Scientist: The target is a DUF7739 domain-containing protein from Streptomyces.

Its sequence is: MGTHVTVSHGSDFFGVDTIAVQQLRELGQYARSVLSADDHPLLTTLLDDAGQCEHTLDADQAALLAILLRRIAARRRLKKPVRDLATRLGIAAANAAADSAPWVWTIGTEGIR

The starting minibinder is: SEGLSEEELRRIAEEELDRLIRIVEEKGTVSPEFIRKLVREPLKRGSLKDVIKYIRVMIPFFQ

Predicted structure:
Amino acid sequence: MGTHVTVSHGSDFFGVDTIAVQQLRELGQYARSVLSADDHPLLTTLLDDAGQCEHTLDADQAALLAILLRRIAARRRLKKPVRDLATRLGIAAANAAADSAPWVWTIGTEGIR
Amino acid sequence: SEGLSEEELRRIAEEELDRLIRIVEEKGTVSPEFIRKLVREPLKRGSLKDVIKYIRVMIPFFQ
């Protein structure tokens, strides 16, 4: 329940992922811990703004974010739900980048109006 | 751009998926079930060329 974000994979091949905003906020906390201050701002800004703003990222941004999400997903002491989310988002970003397609985050609400 | 039969493309897709599953099992970051669920419906309805492409995109993600 609560606000959700839908995240594309670029093309319609994989459909979209639907992710609760609270999970994205938690991932942002780990991103700040795992990534350097020079690396994390694009990702943490996207995660912090999730559910408030829609985003369209170009292929270069998606490729960078895929790299950053891979680094987070590779950390040894990461809770499984956070690792699975970083992996899902990283794959989506990599797919969008591989297609030179926009990586699109839109606002969705399920169970709450 | 269809140099290969659908049967050959399906075999390649299955081989690449098996390769991805082995990598995921070795690295242990996510379960093989995570991968199988992600690709299950696309494998049924997607272009086999696209299936192969996206599995190949995913492989470096886990290496």

All structures here are modeled, so every binding effect is a prediction rather than a measurement.

The first variant is F34V/P42S. In the binder's second helix, F34 rests against target D84, T87 and R88, and P42 against target F13 and F14. What is the net effect on binding?

Colleague: A predicted net loss, so the starting sequence remains the working design. The variant has no reliable placement on the target. Valine probably covers less of the target helix than the phenylalanine ring, but either mutation could be responsible.

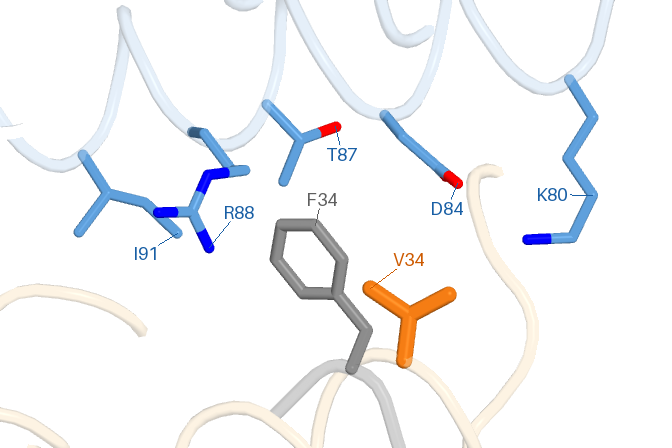
F34V beside target D84, T87 and R88, with the old side chain gray, the new one orange and target residues blue. The close-ups each come from a single predicted structure, whose polar contacts are dashed; a bond that most other predictions lack is treated as absent in the text.

Scientist: Binder Y54, in the third helix, hydrogen-bonds to target S11 and D99 and lies against F13, F14, N95 and D99. How would you summarize the consequence of Y54E?

Colleague: Reduced binding is predicted, and the bound arrangement is uncertain. Glutamate gives up the aromatic ring and may bring a negative charge close to target D99.

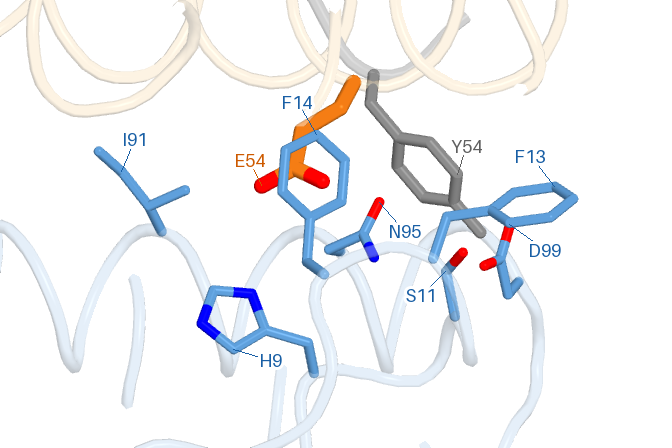
Y54E with target S11, F13, F14, N95 and D99.

Scientist: Near the end of that helix, binder F62 contacts target T87 and I91. How does F62K change affinity?

Colleague: It is expected to lower it sharply. No dependable complex emerges, but a flexible, charged lysine is probably a poor substitute for a ring on this largely nonpolar patch.

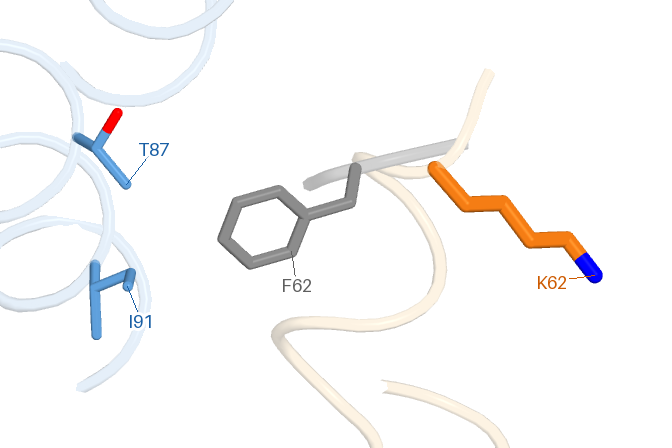
F62K, laid onto the earlier design's pose, with target T87 and I91.

Scientist: F34W/L38I alters the second helix, where binder F34 meets target D84, T87 and R88, and binder L38 meets target F14 and I91. Briefly, what happens to binding?

Colleague: The pair erodes modeled binding. W34 keeps target T87 and R88 but loses D84, while I38 touches R88 instead of F14 and I91. Binder T29 also loses its backbone hydrogen bond to target R83. Both replacements are hydrophobic, which suggests that shape matters too, though their effects can't be separated.

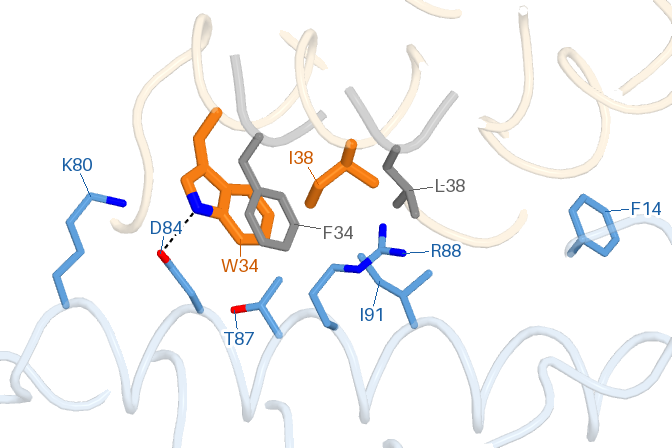
F34W/L38I with target F14, D84, T87, R88 and I91.

Scientist: Binder G46, in a loop, only grazes target F13, while binder F61, in the third helix, sits against target R70, T87 and G90. Is G46L/F61L worse at binding than the working design?

Colleague: Yes, far worse in the prediction, with no trustworthy docking. Leucine may fail to replace the flat ring at 61, or it may crowd the loop at 46.

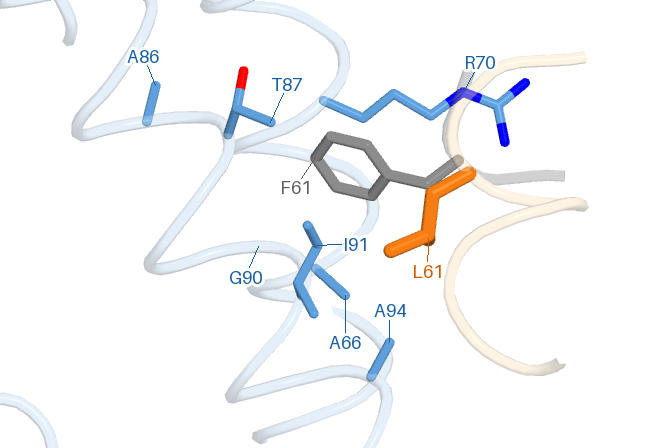
F61L with target R70, T87, G90 and I91.

Scientist: Binder V57, in the third helix, leans on target A94. Does V57A improve complementarity?

Colleague: No, computed binding worsens. A57 only brushes target A94, N95 and A98. Binder F61 gains a contact with target L69, but that apparently doesn't make up for losing valine's methyl groups.

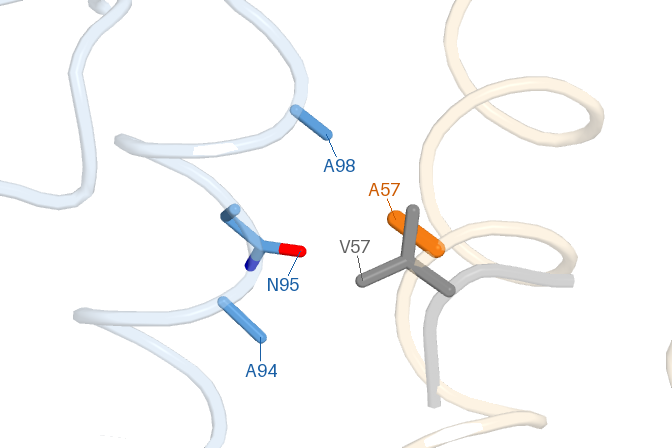
V57A with target A94, N95 and A98.

Scientist: L38V/Y54D changes the binder leucine touching target F14 and I91, and the tyrosine bonded to target S11 and D99. What is the net effect?

Colleague: A large net loss in predicted binding. The new contacts can't be assigned with confidence. Both side chains get shorter, which could leave gaps around target F14, and aspartate might also repel target D99.

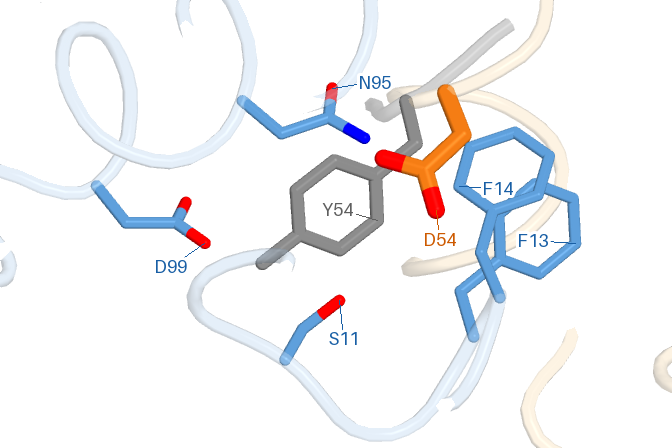
Y54D with target S11, F13, F14, N95 and D99.

Scientist: V30H/G46Y involves two binder loop residues: V30 touches target T87, and G46 skims target F13. What is the consequence for binding?

Colleague: Reduced binding, according to the model, which settles on no clear orientation. Both replacements are bulkier, so crowding at either site is plausible, as is a cost from losing glycine's flexibility.

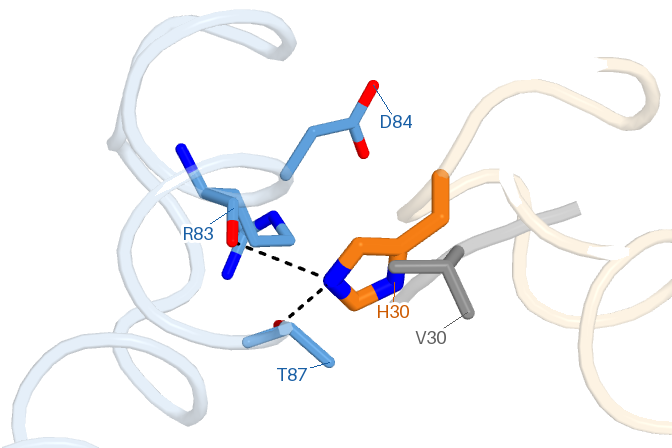
V30H with target R83, D84 and T87.

Scientist: How does F61I alone change affinity? It replaces the binder ring lying against target R70, T87 and G90.

Colleague: It probably lowers it, going by the prediction, and the binding geometry is unresolved. Target G90 has no side chain, and a flat ring may cover that shallow spot better than branched isoleucine does.

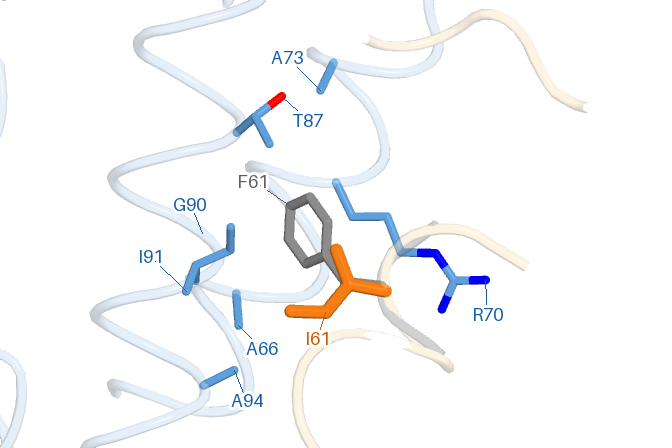
F61I with target R70, T87, G90 and I91.

Scientist: In the binder's third helix, M58 touches target I91, and F62 touches both T87 and I91. What does M58S/F62A do?

Colleague: It erodes predicted binding. There is no reliable structure to inspect, but two small residues would likely strip much of the nonpolar cover from target I91. How much each contributes is unknown.

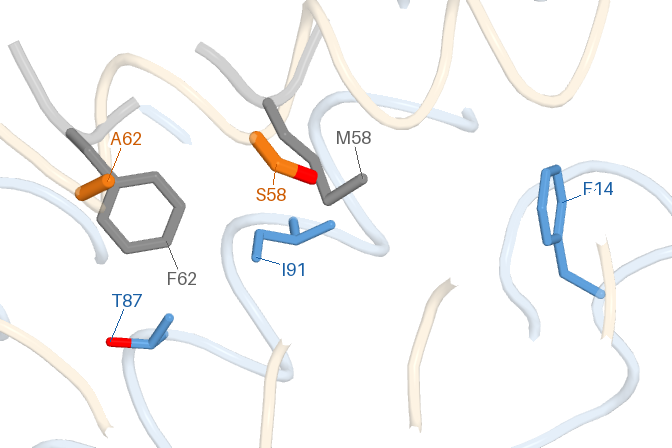
M58S/F62A with target F14, T87 and I91.

Scientist: F61D puts aspartate at the binder position facing target R70, T87 and G90. Is it worse than the working design?

Colleague: Yes, its computed binding is much worse, and no convincing complex appears. Aspartate could in principle pair with target R70, but losing the ring and partly burying a charge probably cost more.

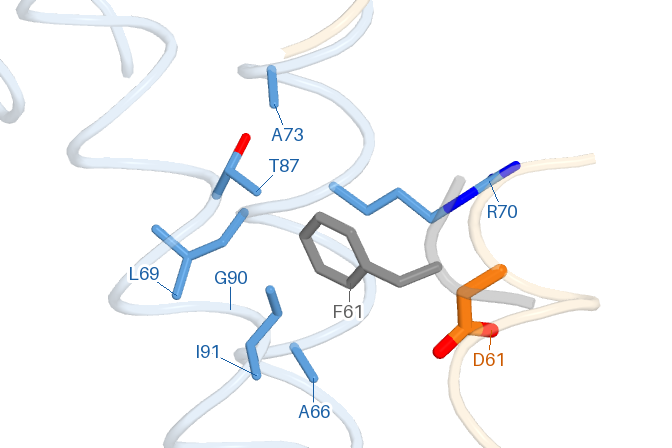
F61D with target R70, T87, G90 and I91.

Scientist: Binder P42, in the second helix, contacts target F13 and F14, and binder S47, in the following loop, hardly reaches F13. Does P42A/S47P improve the fit?

Colleague: Yes, predicted binding improves, and this becomes the working design. A42 keeps target F14, while P47 settles against F13. Binder V30, R45 and V57 gain contacts with target R83, F13 and N95, respectively, although binder P60 loses its backbone hydrogen bond to target R70. Alanine may suit the helix while proline stiffens the loop and offers its ring to the aromatic patch, but the gain belongs to the pair.

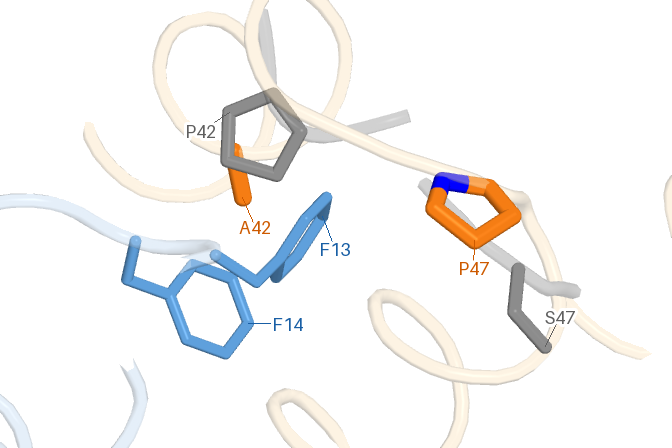
P42A/S47P with target F13 and F14.

Scientist: Next is K44E/G46S. Binder K44, in the second helix, has no lasting target contact, and G46 is at the fringe of target F13. What is the net effect?

Colleague: A net gain in modeled binding, so both mutations carry forward. S46 hydrogen-bonds to the backbone of target F13 and nestles against F13 and F14, while binder R45 stops packing against F13. E44 makes no steady contact either. Serine's ability to donate a hydrogen bond in little space is the more visible explanation, but the charge reversal could contribute.

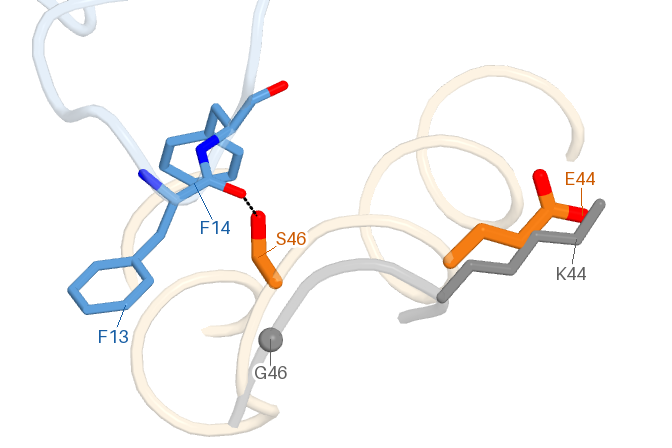
K44E/G46S with target F13 and F14.

Scientist: Binder P60, in the third helix, now only grazes target R70. How would you sum up P60N?

Colleague: Enhanced binding is predicted, and N60 joins the working design. It has no persistent target contact, so contacts don't explain the gain. Removing proline may relax the helix that presents binder F61 and F62.

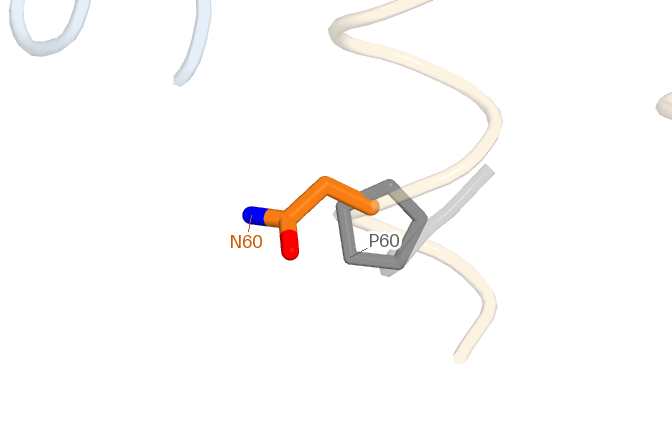
P60N, with no target residue close enough to be drawn.

Scientist: F62Y adds a hydroxyl to the binder ring resting on target T87 and I91. How does that change affinity?

Colleague: It is expected to lower it, so F62 stays. Y62 loses target I91 and scarcely meets T87, and binder E41 ends up near the similarly charged target D17. The site seems to accommodate even one added polar group poorly.

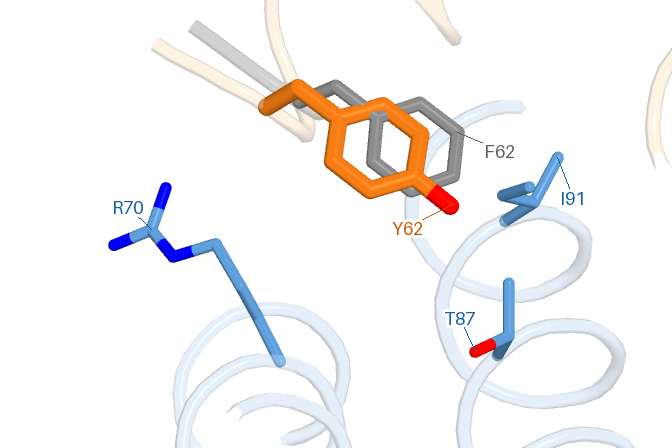
F62Y with target R70, T87 and I91.

Scientist: Binder T29, in a loop, makes a backbone hydrogen bond to target R83. Binder E41, in the second helix, currently forms a salt bridge with target R88. What does T29E/E41Q do to binding?

Colleague: It leaves predicted binding about as it is, and neither mutation is kept. E29 retains the backbone bond, forms a salt bridge with target R70 and touches A74. Q41 loses the bridge to target R88, while binder K37 no longer sits near that like charge. The gains and losses may cancel, or each may matter little.

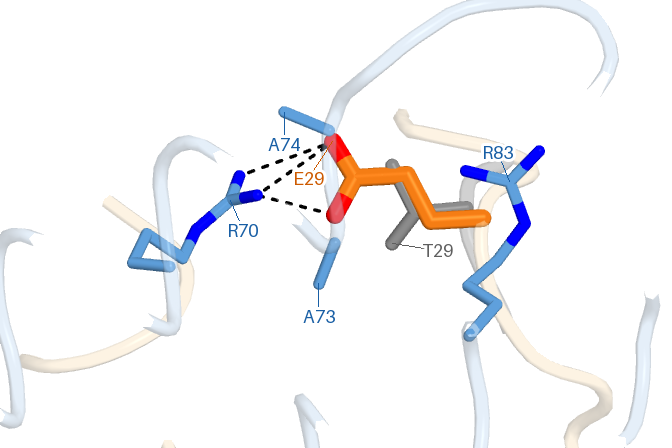
T29E with target R70, A73, A74 and R83.

Scientist: In the working design, binder Y54 now lies against target I91, and F62 still covers target T87 and I91. Is Y54I/F62E worse at binding?

Colleague: Yes, far worse by prediction. I54 touches target F13, and E62 makes a salt bridge and a backbone hydrogen bond with target R70. Binder L38 and E41 also pick up target F14. However, both mutated positions leave target I91, and the new interactions apparently can't replace that aromatic packing.

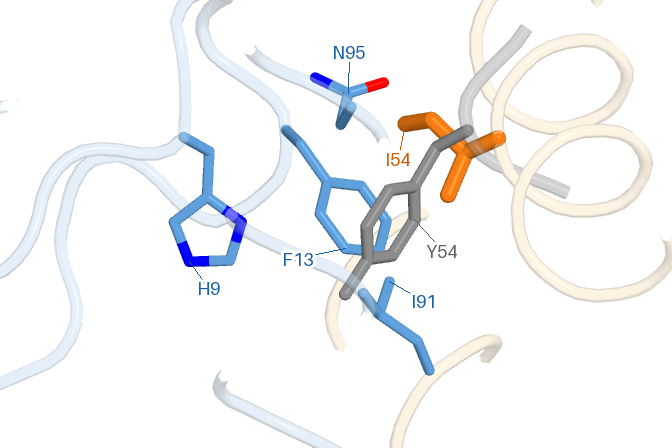
Y54I with target H9, F13, I91 and N95.

Scientist: Y54L/F61I replaces that same tyrosine on target I91, along with binder F61, which now contacts target R70, G90 and I91 and makes a backbone hydrogen bond to R70. Does complementarity improve?

Colleague: No, computed binding worsens greatly, and the variant is dropped. L54 meets target F14, while I61 keeps the backbone bond and touches target R70, I91 and A94, but not G90. Binder T29 and V30 lose their hold on target R83, although binder K37 moves away from the like charge of target R88. Replacing both rings with aliphatic side chains may change how the whole binder sits.

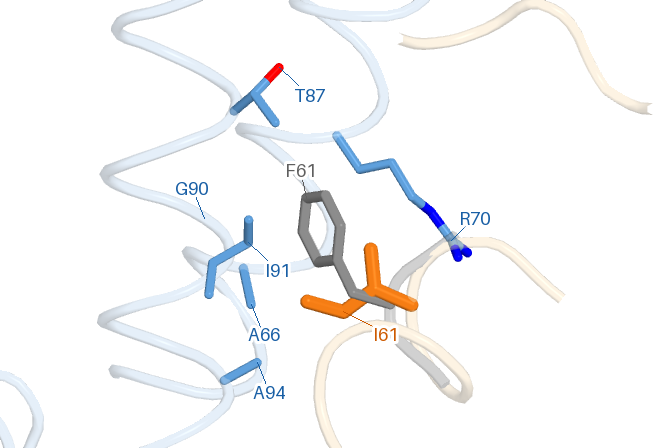
F61I with target R70, G90, I91 and A94.

Scientist: Which design is best overall?

Colleague: The one carrying P42A/K44E/G46S/S47P/P60N. It is predicted to bind far better than the start, with a confidently modeled interface.

Its sequence is: SEGLSEEELRRIAEEELDRLIRIVEEKGTVSPEFIRKLVREALERSPLKDVIKYIRVMINFFQ

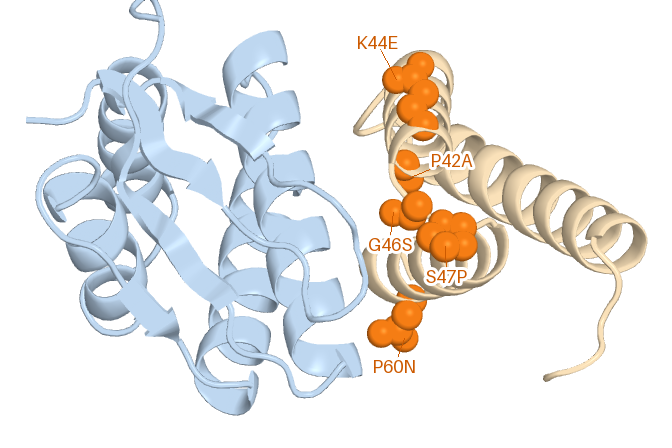
The final complex, with the target pale blue, the binder pale orange and side chains that differ from the start shown as orange spheres.

Scientist: So what does this target want from a binder?

Colleague: The predictions favor a broad hydrophobic face along the target helix that carries T87, G90, I91 and A94. On the binder, that means phenylalanine at 61 and 62, tyrosine at 54 and valine at 57, each supported by a single mutation. Keeping F34, L38, M58 and V30 also looks favorable, although that evidence comes from paired mutations. Around this face, binder T29 hydrogen-bonds through its backbone to target R83, and binder E41 and K53 form salt bridges with target R88 and D99.

At target F13 and F14, the predictions favor a small hydrogen-bonding serine at binder position 46, which in the final model bonds to the backbone of F14. It comes together with binder A42, E44 and P47, whose separate contributions are unknown. Asparagine is preferred over proline at 60, even without a steady contact.

They argue against charges at binder positions 54, 61 and 62, against even a hydroxyl on the ring at 62, and against shrinking the central side chains or trading their rings for aliphatic groups. A new salt bridge is not expected to pay for lost packing around target I91.